The starting design was a 119-residue nanobody modelled against a co-chaperone DjlA N-terminal domain-containing protein from Erysipelotrichaceae. Residues are numbered sequentially along each chain, not by an antibody scheme.

Target: MDDQEKRAYAEAILYAANRETGVSSSEFDYFEDFCRKQQMSGEEMREISAEITEGSRTLSEILCSIQNPESQRRLLYDLACMCDTDAGISETELQFLNEVSQMLKIDERTSKEIIRIAQALTMLERQRDRLISGEE

Starting design: QVQLQESGGGLVQAGGSLRLSCAASGSSFTFNSMGWYRQAPGKLRELVAAIFESGFAVYADSVKGRFTISRDNAKNTVYLQMNSLKAEDTAVYYCNAKYYEGDIRYDYWGQGTQVTVSS

The two are predicted to dock like this:
């Protein structure tokens, strides 16, 4: 990913997390982990946080900067993983993911598979962690 | 010297509410973030909520929807409104503030205030 695409990707992650009021710590950790892996500065992260709070860019504007098809599909996957909790993906979250998929022009079949795979992997990871910790 | 003073802790029944305050003194600058951490006996200190100068707020998963953080930049004060309190919210709550000067981060901590939730 180039620098413009990396920034737009980070913006999309935080936009999704902040759709309601405030961001959960697990969602913010997801954002920070992405930024760290992309070697983005703390200043850039703070700029993105302010931008999202101010509402200065729309979802459409953010997603238009992500033109690489691999990046588009990966973003949908990452957002689905972020939305998936022990209670699953809510109806409103699923509507949001479908909106993102349509803006990214991902075909419906591929979108459903990506979301399904994200749910399956997060479920297996939780089961693994419970077994390792000795919880049920 | 920067000092953080918490107030508002105490004993409350489950389902009740408390509002914590933390005022910073001894600084001429606005902190980049202010927030609350808590520590129950035998547990690690954990983030409860943090709020940036811009108003961007982060909440622990366990308190999102029940707690609301806010700040008054002019007073260097952060607030935590805690609603629908549960026994598991019982802990010492510590105020935290962070300030960046270039690449250097300064962390400031309060002495803590006890919150006890009884059934």

The nanobody sat mainly on its CDR2. Its F52, F56 and V58 gathered around the target's helical F28, while A57 and Y59 paired backbone to backbone with the target's V23 and, for Y59, also S25. Framework residues D61 and K64 added hydrogen bonds nearby. All structures and binding effects described here were computed, not measured.

Trial 1 made F52H/S54M/V58S/Y59H. On the target, F52 had touched F28 and S49, S54 had touched A50, V58 had covered S25 and F28, and Y59 had lain against G22. The set yielded a far looser predicted binder than the start, which remained the working design. No reliable pose emerged. Reduced hydrophobic cover over F28 may have contributed, but the substitutions cannot be separated.

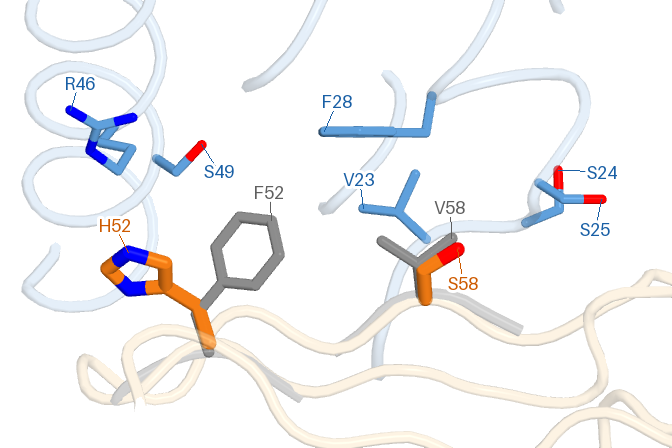
V58S and F52H overlaid on the earlier pose near target S25, F28 and S49, with old side chains gray, new ones orange and target residues blue. These views use one predicted model apiece and draw its polar contacts as dashes; a bond that most other predictions lack is treated as absent in the text.

Trial 2 made V58N alone, replacing the valine against the target's S25 and F28. This binder was predicted to underperform the working design by a wide margin and was dropped. It could not be placed with confidence. A polar amide is probably a poor partner for the phenyl ring.

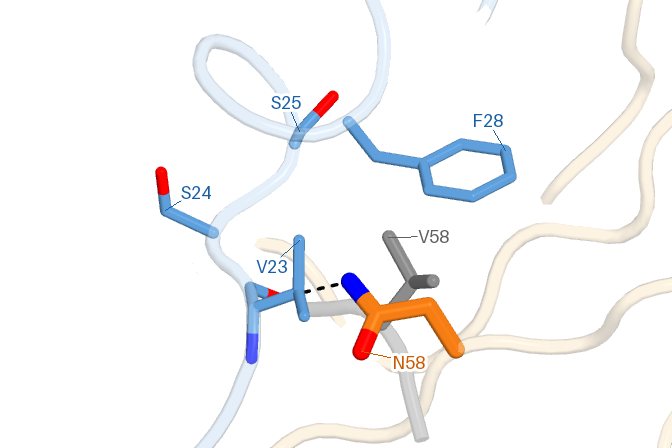
V58N with target V23, S24, S25 and F28.

Trial 3 made S54I, at the serine resting on the target's A50. Predicted binding was weaker, so serine stayed. The pose was uncertain, though a branched side chain may be too bulky this close to the helix.

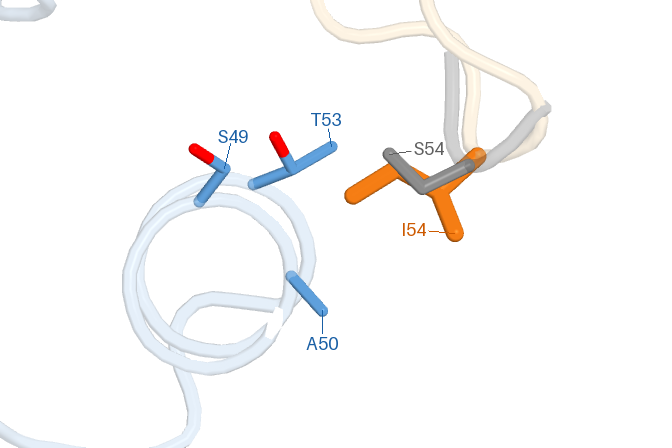
S54I with target S49, A50 and T53.

Trial 4 made Y59P, where the backbone hydrogen-bonded to the target's V23 and S25. It yielded a much looser binder in the model and was discarded. There was no dependable pose, but proline lacks a backbone NH and would likely disrupt that pairing.

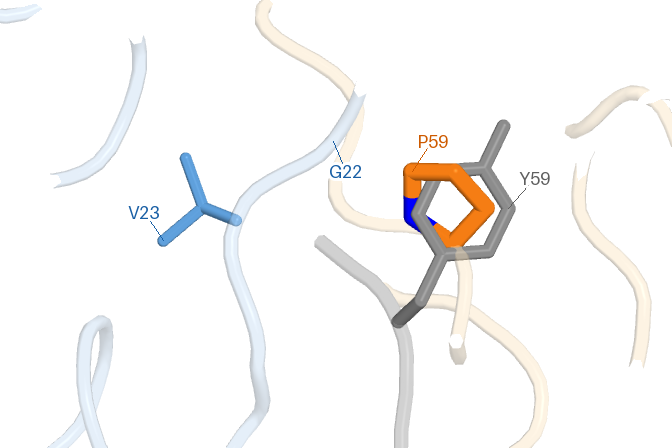
Y59P with target G22 and V23.

Trial 5 made F52Y/A57P/K98R/D103S. F52 had packed against the target's F28 and S49, and A57 had bonded to the V23 backbone, while K98 and D103 in CDR3 had no lasting contacts. This binder was predicted to outbind the start and became the working design.

The pose shifted. Y52 added the target's F31 to its contacts, P57 kept the backbone bond, R98 formed a salt bridge with E32, and S103 met Q39. In CDR1, T30 and N32 gained hydrogen bonds to the target's R46, and N32 another to the G42 backbone. F56 left F28 and S49, and V58 left S25. Recruiting two more loops plausibly outweighed these losses, though no single substitution can take the credit.

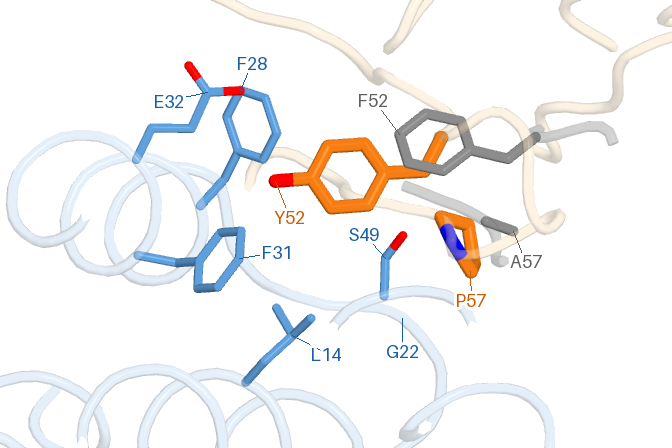
F52Y and A57P with target L14, G22, F28, F31, E32 and S49.

Trial 6 made Y99R, at a CDR3 tyrosine that only grazed the target's R46. Computed binding was far weaker, and tyrosine was retained. No convincing pose was found. Repulsion between the arginines is possible, as is a disturbed loop conformation.

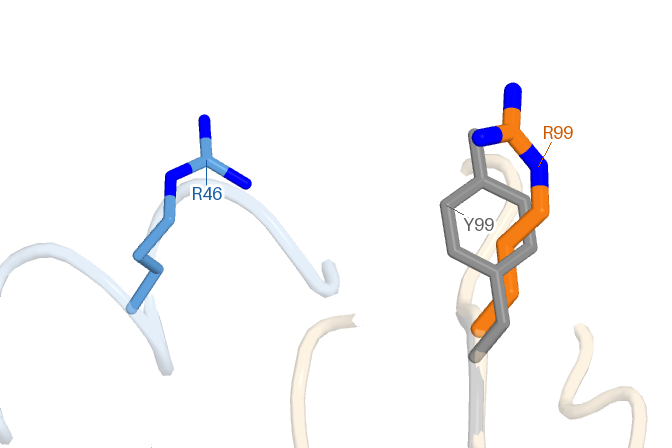
Y99R with target R46.

Trial 7 made N32D, at the asparagine bonded to the target's R46 and the G42 backbone. It yielded a far looser predicted binder, with no settled pose, and was not kept. Aspartate complements arginine in charge, but it cannot donate a hydrogen bond as the amide can, which may have cost the link to G42.

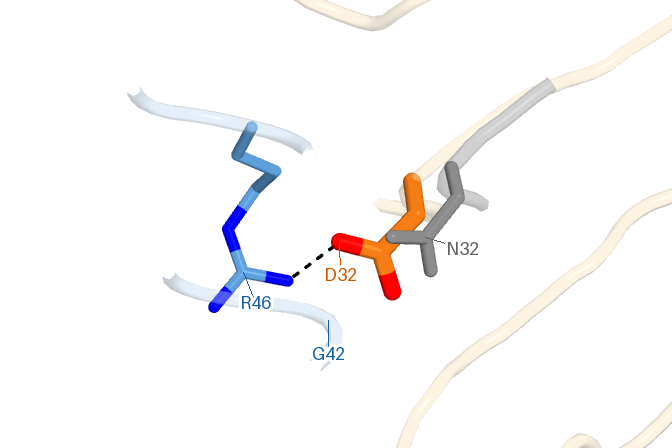
N32D with target G42 and R46.

Trial 8 made S33T, at a CDR1 serine just brushing the target's F28. The binder was expected to outbind the working design and replaced it. T33 packed against F28 and N32 settled against R46, although P57 lost its backbone bond to V23. The extra methyl probably filled space beside the ring.

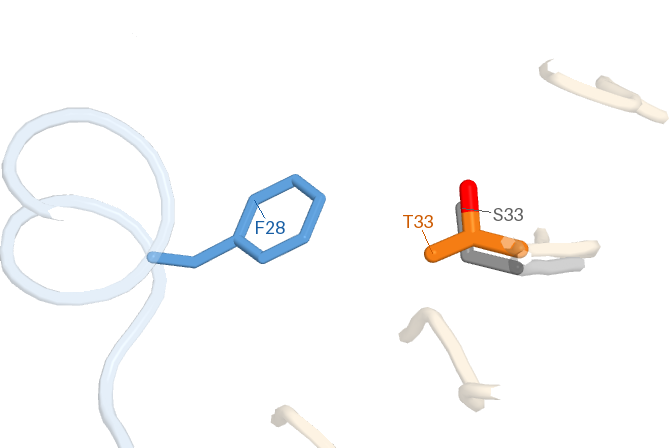
S33T with target F28.

Trial 9 made N32D on this updated background, where N32 both packed against and bonded to the target's R46 and also bonded to G42. Predicted binding was much weaker, so asparagine stayed. D32 did form a salt bridge with R46, and the binder's S54 and R105 picked up contacts, but the bonds from position 32 to G42 and from T30 to R46 disappeared. The hydrogen-bond network seemed to be worth more than the added charge pair.

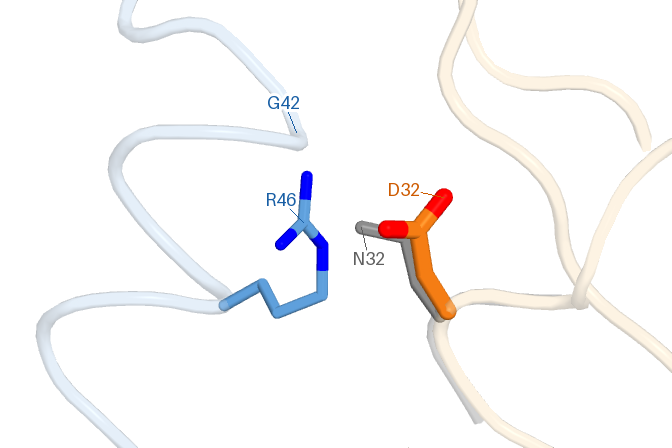
N32D with target G42 and R46.

Trial 10 made Y100F, at a CDR3 tyrosine that bonded to the target's E32 and lay against G42 and M45. It yielded a far looser modelled binder and was set aside. F100 kept the packing but lost the hydrogen bond. The binder's Y52 also lost its bond to E32, and framework L47 its contact with F28. The hydroxyl therefore appeared to help organize the interface around E32.

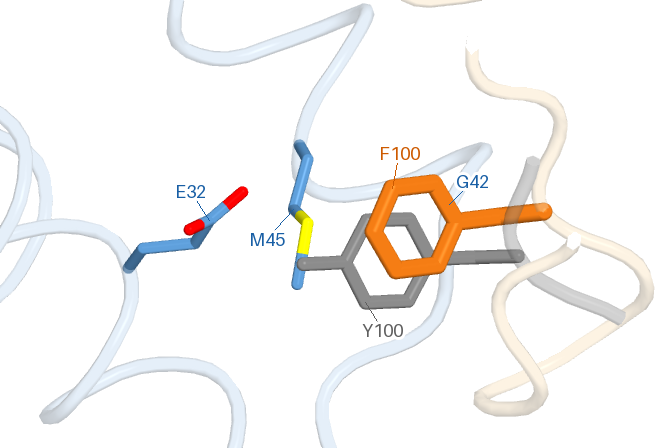
Y100F with target E32, G42 and M45.

Trial 11 made F56M, where the ring touched the target's L14, N18 and V23. This binder was predicted to outbind the working design by a large margin and was carried forward. M56 kept all three contacts and reached I52 and T53, while the binder's S54 also came against T53. A flexible chain probably fitted this largely hydrophobic pocket better than a rigid ring.

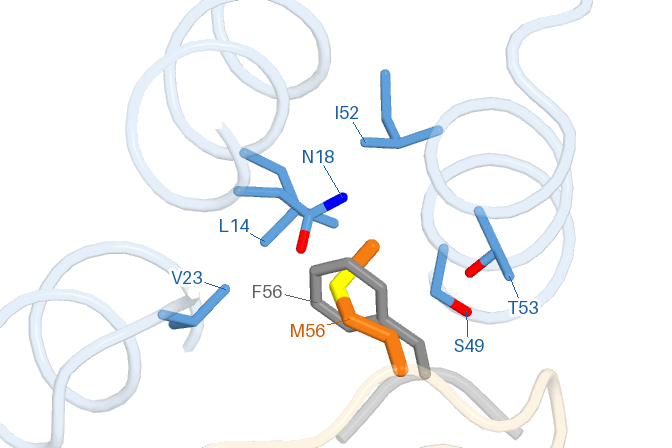
F56M with target L14, N18, V23, S49, I52 and T53.

Trial 12 made N32W/A50Y/Y59W/Y100I. N32 had held the target's G42 and R46, A50 had touched F28, Y59 had paired with V23 and S25, and Y100 had engaged E32, G42 and M45. Computed binding was far weaker, and the set was dropped. Without a credible pose the cause is uncertain, but it added bulk at close contacts and removed the hydroxyl implicated in trial 10.

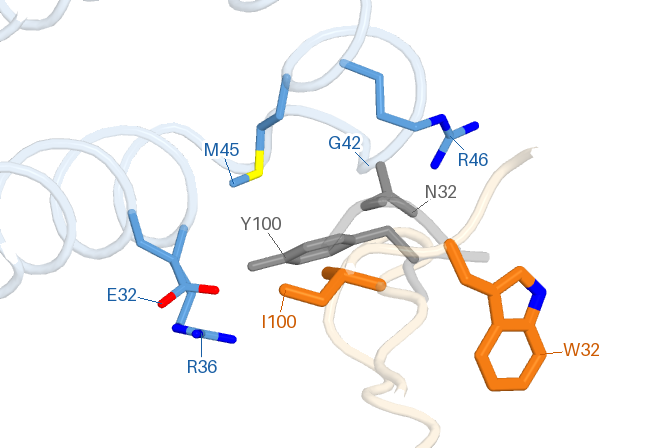
Y100I and N32W with target E32, R36, G42, M45 and R46.

Trial 13 made N32D/E53S/P57A/S103D. N32 had bonded to the target's G42 and R46, E53 had formed a salt bridge with R46, P57 had skimmed V23, and S103 had touched Q39. The combination yielded a much looser predicted binder with no trustworthy pose and was not adopted. N32D had been costly alone and might account for this, leaving the other effects unknown.

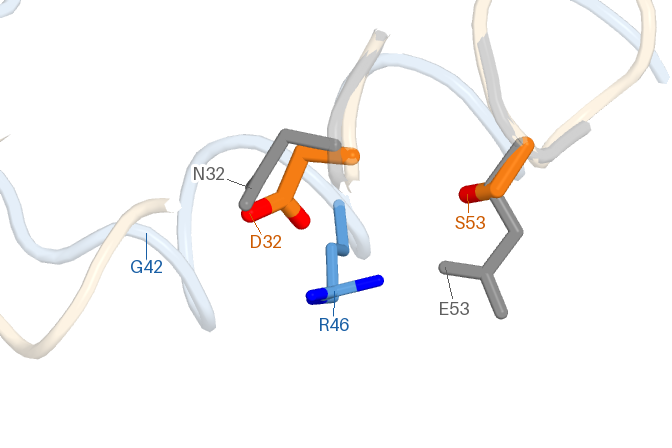
N32D and E53S overlaid on the earlier pose, with target G42 and R46.

Trial 14 made F31A/Y52S/P57F/R105N. The binder's F31 and P57 had lightly touched the target's R46 and V23, respectively, and R105 had sat near the like-charged R36. Y52 had contacted the target's F28, F31, E32 and S49. This binder was predicted to fall far short of the working design, which stood. Its placement was unresolved, and losing the well-connected Y52 ring is a plausible but untested cause.

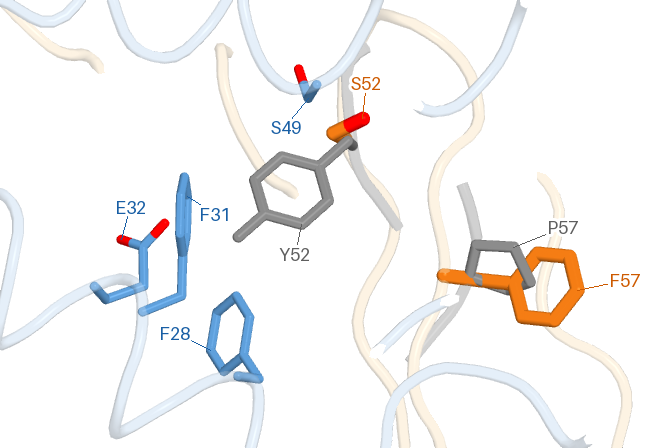
Y52S and P57F overlaid on the earlier pose, with target F28, F31, E32 and S49.

Trial 15 made T33Y/Y52L/R98D/Y99W. T33 and Y52 had shared the target's F28, Y52 and R98 had both bonded to E32, and Y99 had grazed R46. Modelled binding was far weaker, and none was kept. Y33 still touched F28 and W99 still grazed R46, but L52 retained only F28, and D98 put a negative charge beside E32. The T30 and L47 contacts also went. Stripping E32 of two partners probably contributed.

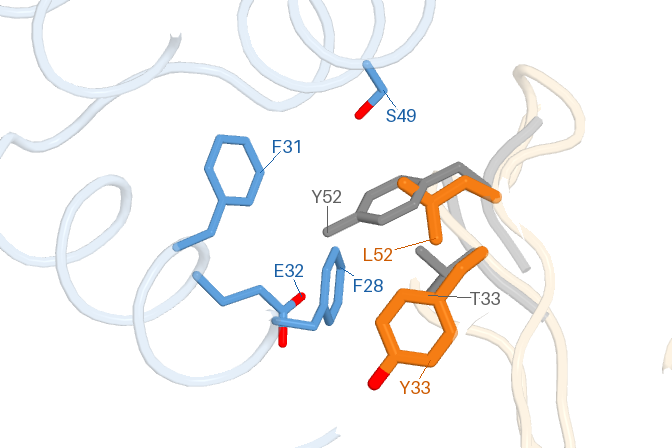
Y52L and T33Y with target F28, F31, E32 and S49.

Trial 16 made F31P/N32D/T33S/E53S. The binder's F31 had brushed the target's R46, N32 and E53 had bonded to it, and T33 had packed against F28. The set yielded a far looser predicted binder and was discarded. P31 and S33 made no steady contacts, and S53 hardly reached R46. D32 formed a salt bridge with R46, but the bonds from positions 32 and 30 to G42 and R46 were lost as in trial 9. Small gains at the binder's S54 and V58 apparently could not compensate.

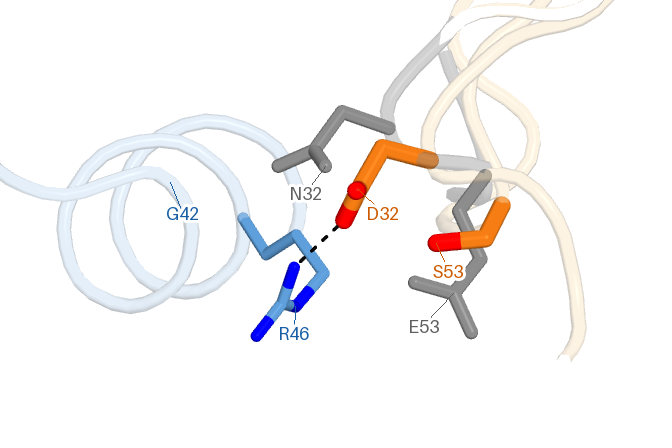
N32D and E53S with target G42 and R46.

Trial 17 made G102L, at a CDR3 glycine paired with the backbone of the target's G42. This binder was predicted to roughly match the working design, so glycine stayed. L102 preserved the bond and added no contact, while framework K64 lost a bond to the target's T21. A backbone interaction probably left the side chain little to contribute.

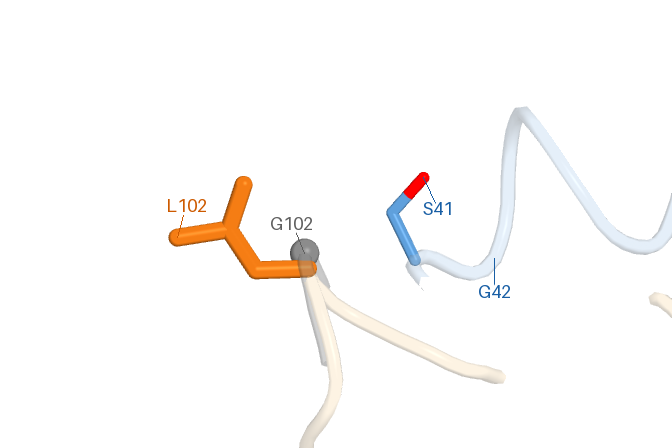
G102L with target S41 and G42.

The best design overall was the one from trial 11, carrying S33T/F52Y/F56M/A57P/K98R/D103S. It had a confidently modelled interface and was predicted to bind far more strongly than the start.

Final design: QVQLQESGGGLVQAGGSLRLSCAASGSSFTFNTMGWYRQAPGKLRELVAAIYESGMPVYADSVKGRFTISRDNAKNTVYLQMNSLKAEDTAVYYCNARYYEGSIRYDYWGQGTQVTVSS

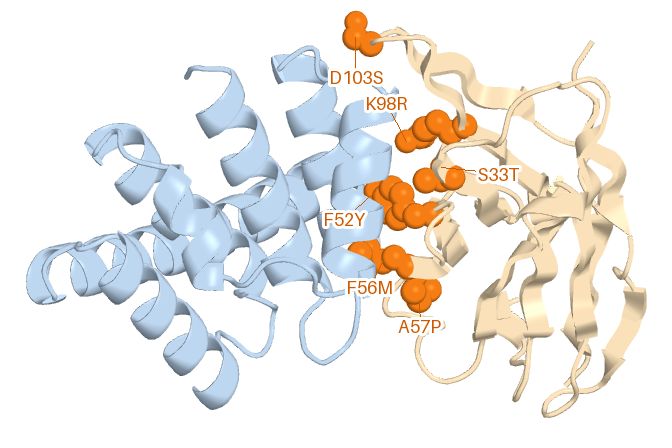
The final complex, with the target pale blue, the binder pale orange and the side chains that differ from the start as orange spheres.

The predictions favored close, largely nonpolar cover over the target's F28, supplied by the binder's T33, L47, A50, Y52 and V58. They also favored a flexible hydrophobic side chain at binder position 56, reaching the target's L14, V23 and I52. Beside these, position 54 suited a small polar residue, and position 59 needed a backbone able to pair with V23 and S25.

The target's charged residues were best served by several partners each. E32 took the hydroxyls of the binder's Y52 and Y100 and the charge of R98. R46 took the binder's T30 backbone, the E53 carboxylate and a neutral N32 amide that also held the G42 backbone. The predictions argued against aspartate at binder position 32, asparagine at 58, isoleucine at 54, proline at 59, arginine at 99 and loss of the hydroxyl at 100. An acid facing E32 also looked unfavorable, although it was only tested in combination.